Substitutions in an antibody Fv against an Lrp/AsnC family regulator

A tryptophan on a helix was the most distinctive residue of the site, with an aspartate beside it and a glutamate in the loop that followed. The target was an Lrp/AsnC family transcriptional regulator from Paracoccaceae, possibly a single domain of it. Nothing here was measured: every structure and outcome was a computed prediction.

Target sequence: MTCVFVQFRCTPGQTYAVANAIWDREVVSELYSTSGEFDLIAKVYIPDEADVGHYLSERLFDIPGIQRTLTTMTFKAF

Starting Fv: VH: EVKLVESGGDLVKPGGSLKLSCAASGFTFSERGMSWVRQTPDKRLEWVATIFPDGILIYYPDSVKGRFTISRDNAKNTLYLQIDSLKSEDTAIYFCARGTGKSGFKYWGQGTSVTVSS VL: DIVMTQSPATLSVTPGDRVSLSCRASQTIGYFLHWYQQKSHESPRLLIKFVSTLVSGIPSRFSGSGSGSDFTLSINSVEPEDVGVYYCQNSYDYPLTFGGGTKLEIK

Modelled complex:
């Protein structure tokens, strides 16, 4: 499996609603609120045979209140 | 209509084994985490296993780790719990629940009864 | 493991009463706290998720509040159908843990 991190910029005032919806999709293992350009960061494990962009788009990116996302691929855990 | 139906509960002796099943319908099974939660005779609820979609992540409490094995067959929409080296404290009603539990458990089956008695 | 402590163990009330059920975690757990109702011979029913979010189909007389490690389930006007046992559940970390329950009964 492949581990990726997804950051979400949320519509102002909607961060908790987006976070709850993300948890309800049951694809993330961890989810945190963050400071800076993004409001949330998620840890996602993706099957090795899956297309990462398609996998995330189908399961997460249609949630109302998401304005922008940034996906960070990982290569090695320490 | 989400439906979860457990089966396989029985009376067994200490040290024995059982395999519980949960037939799921009314949702895309492969896209959902699944869990087992048991209720002991004193009415306490205890989470005992979670499996993420496609089986990538699996969690157990220390009380059952090494003895219980959660698995899923996404082609058959069925969740399993293999319970080995059974102890008297494993006596409970075992519920199948949809989800990883991070947002709570909205959907539960009716439960299947496991009794461990010598 | 995060221990969830519920009080009181039993609460006897009259229909129409406003009641509050307490749940305390052994450490801070953020908003990862959910509430369930279990009626006799039934499976648990999710009432509130994430401290205060009412689950679809649950009557609005139920509400949740709290922060950190101290949480409250409130019923603003108890109805006879609310008889049952109420559980809180931690999901901050695995293992997921439940409180011991509060039994609500009608006098």
């Amino acid at each position: 499996m492949t581990c990726v991190f997804v950051q979400f910029r949320c519509t102002p005032g909607q961060t908790y609603a987006v976070a709850n919806a993300i948890w309800d999709r049951e694809v993330v293992s961890e989810l945190y609120s963050t400071s800076g350009e993004f409001d949330l960061i998620a840890k996602v494990y993706i099957p090795d045979e899956a297309d990462v962009g398609h996998y995330l788009s189908e399961r997460l990116f249609d949630i109302p209140g998401i304005q922008r996302t940034l996906t960070t691929m990982t290569f090695k855990a320490f | 209509e989400v439906k979860l139906v457990e089966s396989g509960g029985d009376l067994v002796k200490p040290g024995g084994s059982l395999k519980l099943s949960c037939a799921a319908s009314g949702f895309t099974f492969s896209e959902r985490g699944m869990s087992w939660v048991r209720q002991t005779p004193d009415k306490r609820l205890e989470w005992v296993a979670t499996i993420f979609p496609d089986g990538i992540l699996i969690y157990y409490p220390d009380s059952v780790k090494g003895r219980f094995t959660i698995s899923r067959d996404n082609a058959k929409n069925t969740l399993y719990l293999q319970i080995d080296s059974l102890k008297s404290e494993d006596t409970a009603i075992y519920f199948c629940a949809r989800g990883t539990g991070k947002s709570g458990f909205k959907y539960w089956g009716q439960g299947t009864s496991v009794t461990v008695s010598s | 493991d995060i221990v969830m402590t519920q009080s009181p163990a039993t609460l006897s009330v009259t229909p129409g009463d406003r009641v509050s059920l307490s749940c305390r975690a052994s450490q801070t757990i953020g908003y990862f706290l959910h509430w369930y109702q279990q009626k006799s011979h039934e499976s648990p029913r999710l009432l509130i998720k994430f401290v205060s979010t009412l689950v679809s189909g649950i009557p609005s007389r139920f509400s949740g509040s709290g922060s950190g490690s101290d949480f409250t389930l409130s019923i603003n006007s108890v109805e006879p159908e609310d008889v049952g046992v109420y559980y809180c559940q931690n999901s901050y970390d695995y293992p997921l843990t439940f409180g011991g329950g509060t039994k609500l009964e009608i006098k």

The prefixes H: and L: mark the binder's heavy and light chains, and residues without a prefix belong to the target. Numbering is sequential along each chain and follows no antibody scheme.

In the starting model, W23 lay against H:K102, L:F32 and L:F50. D24 formed a salt bridge with L:K49 and hydrogen-bonded to H:S103, while E26 paired with H:R32 and hydrogen-bonded to the backbones of H:G33 and H:T100. CDR-H2 covered M1, S29 and Y45. This design served as the first lead.

The first substitution, H:L57E, replaced a CDR-H2 leucine that rested on Y45. With it introduced, binding was predicted to weaken, and the leucine stayed. The variant could not be placed reliably on the target. A charged carboxylate was probably a poor replacement for a hydrocarbon against the tyrosine ring.

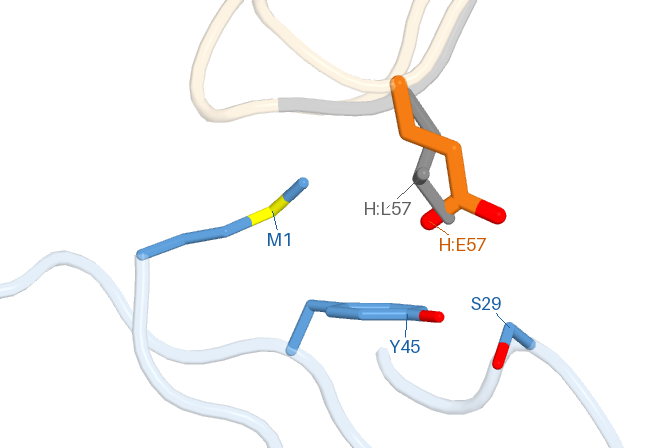
H:L57E laid onto the earlier design's pose, with the old side chain in gray, the new one in orange, and target residues M1, S29 and Y45 in blue. Dashes in these pictures mark polar contacts in a single prediction; the text counts only contacts that most of the models share.

L:Y31F removed the hydroxyl from a CDR-L1 tyrosine that lay against Y16 and hydrogen-bonded to N20. For this substitution, the prediction was looser binding than the current lead, and it was dropped. No dependable pose emerged, but the loss of the bond to N20 was a plausible cause.

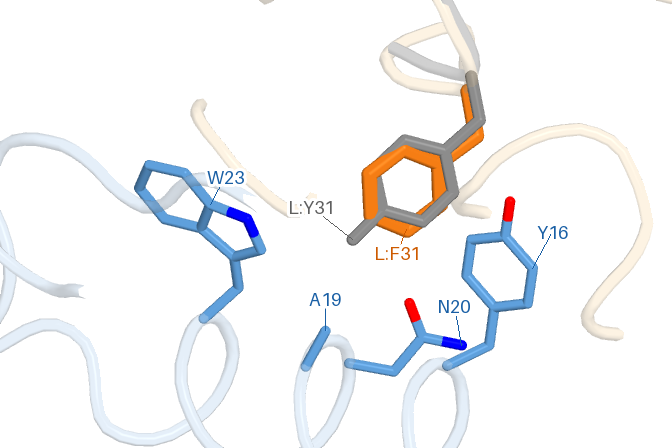
L:Y31F with target residues Y16, A19, N20 and W23.

L:F32L exchanged the neighboring phenylalanine, which contacted W23, for leucine. The variant was predicted to bind more avidly and became the current lead. L:L32 still touched W23, and H:T100 gained packing against E26. The smaller hydrophobic side chain may have let the Fv settle more closely around the tryptophan.

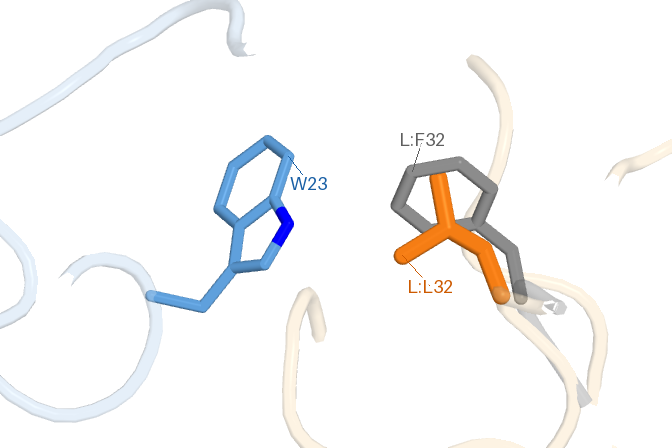
L:F32L beside target residue W23.

H:K102A shortened the CDR-H3 lysine that lay against W23. When it was introduced, computed binding weakened greatly, so the lysine was retained. The model gave no trustworthy pose. A lysine's methylene chain can cover part of an indole ring, and a methyl group probably could not reach as far.

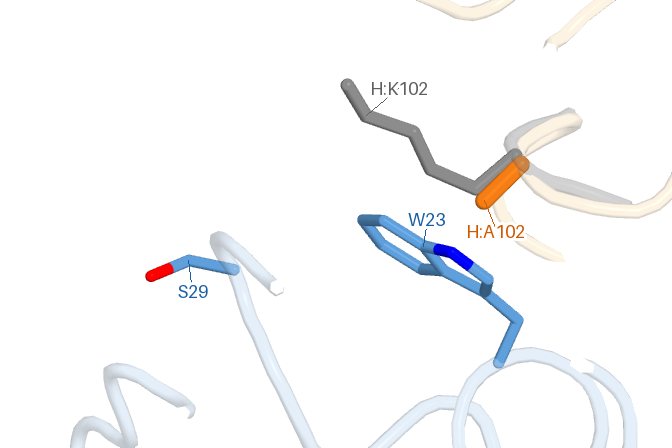
H:K102A laid onto the earlier design's pose, with target residues W23 and S29.

H:K102G took away the same W23-contacting side chain entirely. Here the prediction was much looser binding, and the current lead stood. The pose was again uncertain. Since alanine had also fared badly, the missing long, positive side chain was a likelier cause than glycine's flexibility.

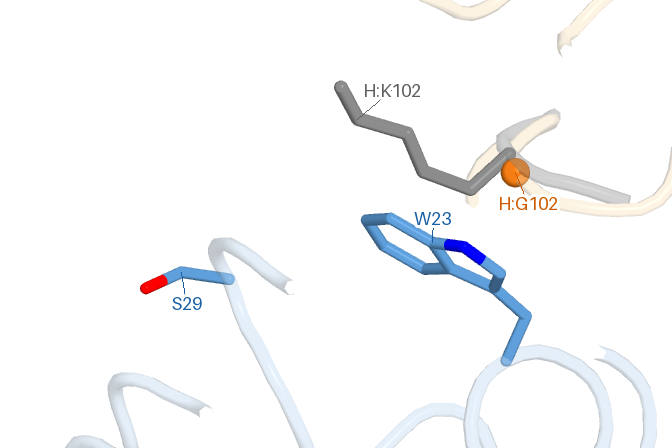
H:K102G laid onto the earlier design's pose, with target residues W23 and S29.

L:Y31I put a branched aliphatic residue in place of the tyrosine contacting Y16 and N20. The variant was expected to bind far less avidly than the current lead and was discarded. Its contacts could not be assigned with confidence. Isoleucine lacked both ring and hydroxyl, and taken with the milder loss for phenylalanine, this suggested that both contributed.

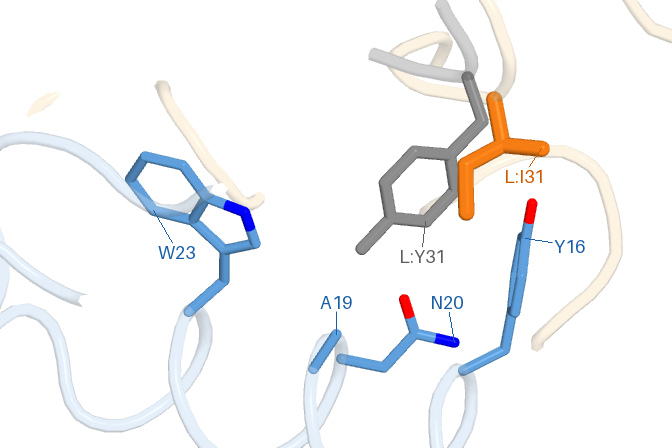
L:Y31I with target residues Y16, A19, N20 and W23.

H:I56H/T100N/K102R changed two loops at once. In the current lead, H:I56 sat against M1, Y45 and P47, H:T100 held E26 through packing and a backbone hydrogen bond, and H:K102 touched W23. With these substitutions in place, binding was predicted to improve, and all three joined L:F32L in the current lead.

H:H56 kept the isoleucine's packing and added a hydrogen bond to the Y45 backbone. H:R102 stayed on W23 while bonding to the S29 backbone, and H:N100 reproduced the threonine's contacts. Nearby, H:D54 gained a hydrogen bond to Y55. Side chains able both to pack and to bond with the target's backbone plausibly suited these strand residues, although no single substitution could be credited.

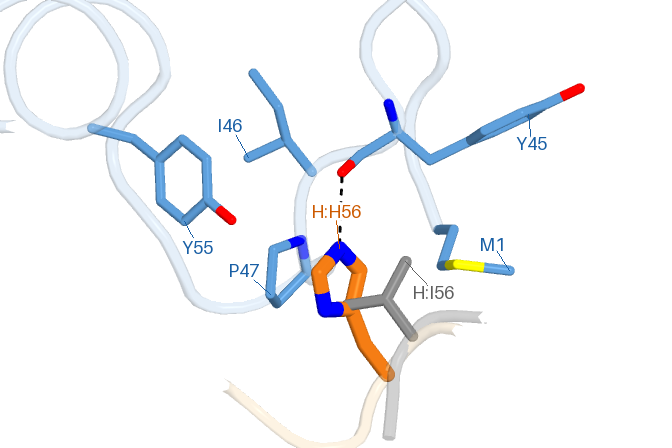
H:I56H with target residues M1, Y45, I46, P47 and Y55.

L:K49N/F50L/T53I altered the framework lysine paired with D24, the CDR-L2 phenylalanine lying on N20 and W23, and a threonine that grazed N20. For this set, the prediction was much looser binding, and none was kept. There was no reliable pose to inspect. Losing the salt bridge or the aromatic surface could have been responsible, but the effects were not separable.

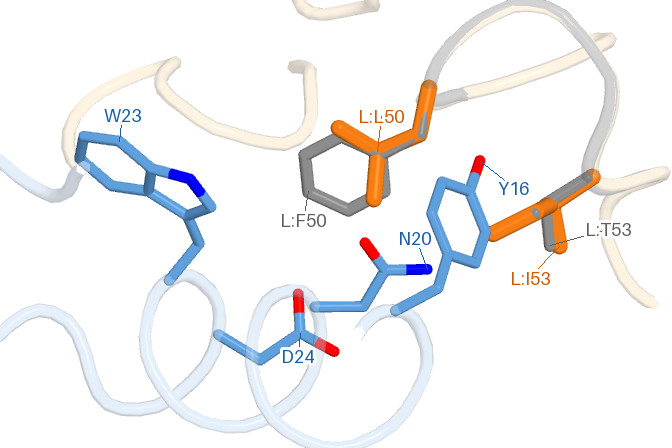
L:F50L and L:T53I laid onto the earlier design's pose, with target residues Y16, N20, W23 and D24.

H:L57E was tried again on the current lead, where the leucine touched both M1 and Y45. The variant was predicted to bind less avidly and was set aside. The glutamate stayed on Y45 and hydrogen-bonded to S29, but it no longer touched M1, and H:H56 lost its bond to the Y45 backbone. Both results with this substitution pointed to a preference for a nonpolar side chain, which the new hydrogen bond apparently did not offset.

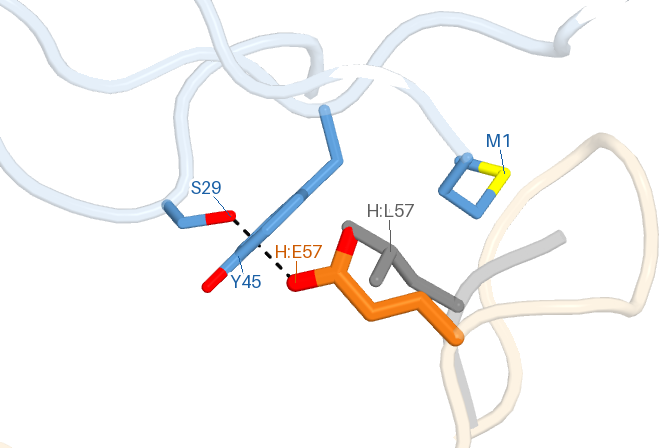
H:L57E with target residues M1, S29 and Y45.

H:F52Y/G99A/N100S changed residues around the target's loop. H:F52 had brushed E26, V27 and V28, H:G99 had only just reached E26, and H:N100 had packed against E26 and bonded to it through the backbone. Once these were introduced, modelled binding weakened sharply, leaving the current lead unchanged. H:Y52 rested on S29 and H:A99 remained marginal, while H:S100 made no lasting contact and H:L57 left M1. A poorer hold on E26 was one possible cause, though any of the three could have contributed.

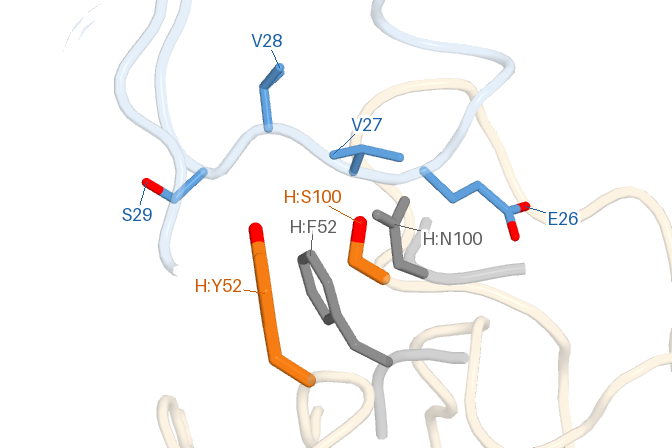
H:F52Y and H:N100S with target residues E26, V27, V28 and S29.

H:F52L changed only the phenylalanine that skimmed E26, V27 and V28. In this case the prediction was far looser binding, and the phenylalanine stayed. The leucine had no stable target contact. H:S103 gained packing on W23, but H:D54 lost its bond to Y55, and H:H56 lost its packing and hydrogen bond with Y45. Despite its light contact, the ring may have braced CDR-H2 in position.

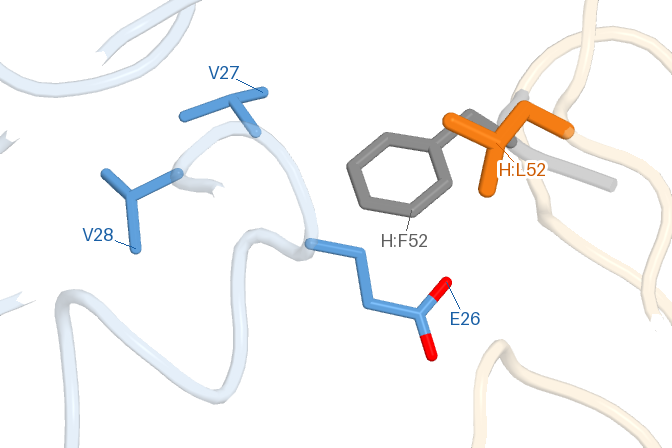
H:F52L with target residues E26, V27 and V28.

H:G33N added a side chain to the CDR-H1 glycine whose backbone bonded to E26. The variant was expected to bind much less avidly than the current lead and was not kept. The asparagine bonded to the backbone of E26 instead, while H:D54 lost Y55 and came close to the like-charged E49. The extra bulk probably displaced the heavy-chain loops from their close fit.

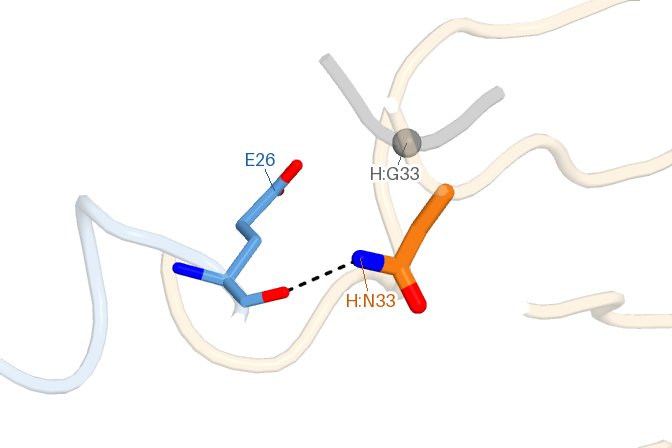
H:G33N beside target residue E26.

L:F50Y added a hydroxyl to the ring lying on N20 and W23. With it introduced, binding was predicted to weaken greatly, and the current lead remained. The tyrosine kept that packing and hydrogen-bonded to D24, and H:S103 gained contact with W23. Across the interface, however, H:D54 lost its bond to Y55 and H:H56 came away from Y45. Accommodating the hydroxyl may have shifted the Fv at the expense of CDR-H2.

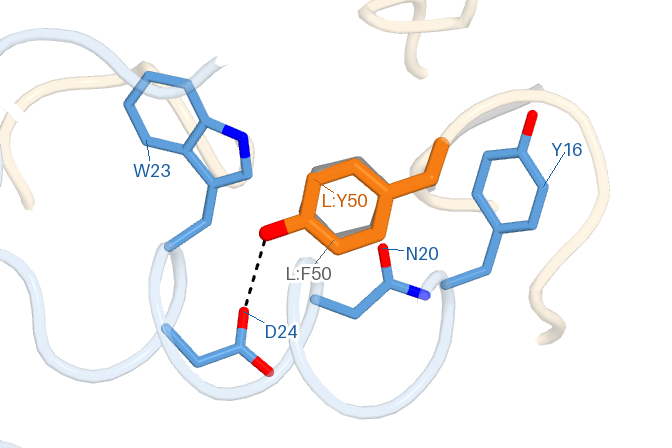
L:F50Y with target residues Y16, N20, W23 and D24.

H:F52G/H:L57V/L:F50Y removed the ring bordering E26, V27 and V28, shortened the leucine on M1 and Y45, and repeated the substitution beside N20 and W23. For this combination, the prediction was much looser binding, and it was rejected. No credible pose was found. The result agreed with the earlier losses for L:F50Y and H:F52L, but left the valine's own effect unknown.

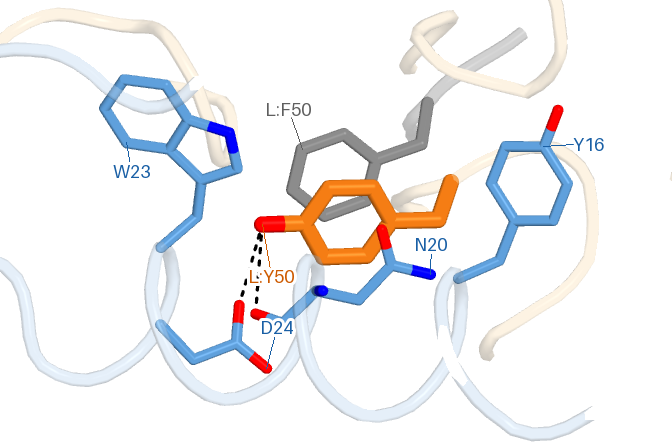
L:F50Y from the combined variant, with target residues Y16, N20, W23 and D24.

H:R32N/F52I/Y59F replaced the arginine that paired with E26 and bonded to the D24 backbone, the phenylalanine at the edge of E26, V27 and V28, and a tyrosine in slight contact with S29. The variant was predicted to bind far less avidly than the current lead and was dropped. Its position on the target was unresolved. Loss of the salt bridge and of the H:F52 ring were both reasonable explanations.

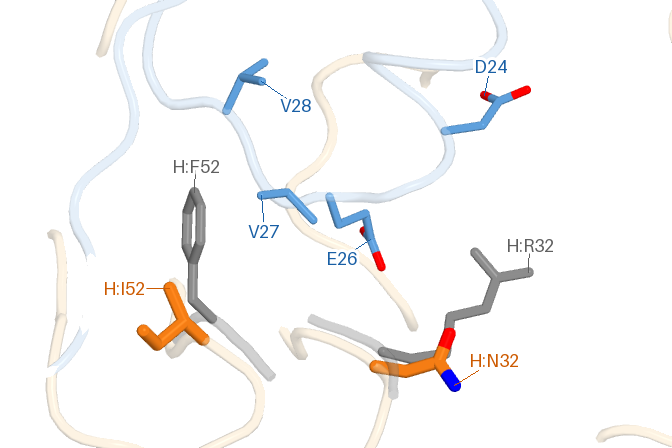
H:F52I and H:R32N laid onto the earlier design's pose, with target residues D24, E26, V27 and V28.

H:K106D reversed the charge of a CDR-H3 residue that had no consistent contact with the target. When it was introduced, predicted binding improved, and the variant became the current lead. The aspartate made no steady contact either, yet H:F52 and H:P53 now packed against E26, and H:S103 added a bond to the D24 backbone. An indirect effect on loop shape was possible, but the contacts did not reveal the mechanism.

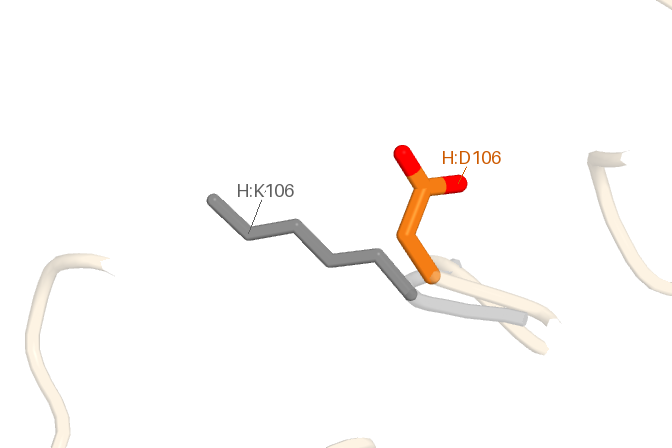
H:K106D, with no target residue near enough to be drawn.

The best design overall carried L:F32L and H:I56H/T100N/K102R/K106D. It was predicted to bind far better than the starting Fv, and its interface was modelled with confidence.

Final Fv: VH: EVKLVESGGDLVKPGGSLKLSCAASGFTFSERGMSWVRQTPDKRLEWVATIFPDGHLIYYPDSVKGRFTISRDNAKNTLYLQIDSLKSEDTAIYFCARGNGRSGFDYWGQGTSVTVSS VL: DIVMTQSPATLSVTPGDRVSLSCRASQTIGYLLHWYQQKSHESPRLLIKFVSTLVSGIPSRFSGSGSGSDFTLSINSVEPEDVGVYYCQNSYDYPLTFGGGTKLEIK

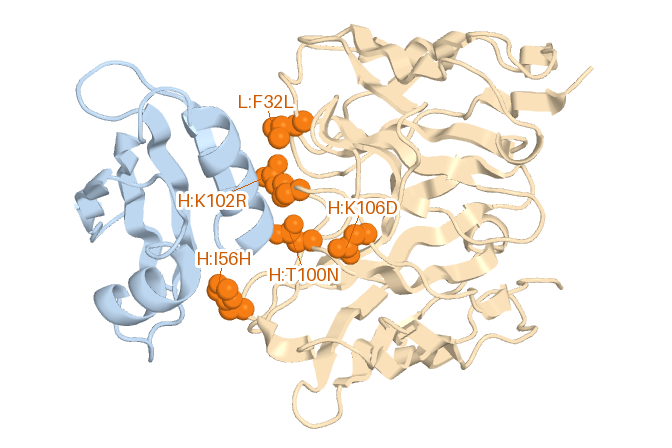
The whole final complex, with the target in pale blue, the binder in pale orange, and side chains that differ from the start as orange spheres.

The predictions favored a binder that surrounded W23 with leucine at L:32, phenylalanine at L:50 and a long, positive side chain at H:102, which was arginine in the best design. Along the same helix, tyrosine at L:31 supplied a ring for Y16 and a hydrogen bond for N20. The acidic residues had charged and polar partners: L:K49 and H:S103 for D24, and H:R32 with the backbones of H:G33 and H:N100 for E26, although neither salt bridge was tested alone. In CDR-H2, the favored arrangement had phenylalanine at H:52, histidine at H:56 and leucine at H:57 on the M1 and Y45 patch, and H:D54 bonded to Y55. Away from direct contact, aspartate was preferred to lysine at H:106.

The predictions argued against shortening H:102, removing the hydroxyl or ring at L:31, replacing H:F52, adding bulk at H:33, placing an acid at H:57 or adding a hydroxyl at L:50. They also disfavored a new local hydrogen bond whenever it came with the loss of the CDR-H2 bonds to Y45 or Y55.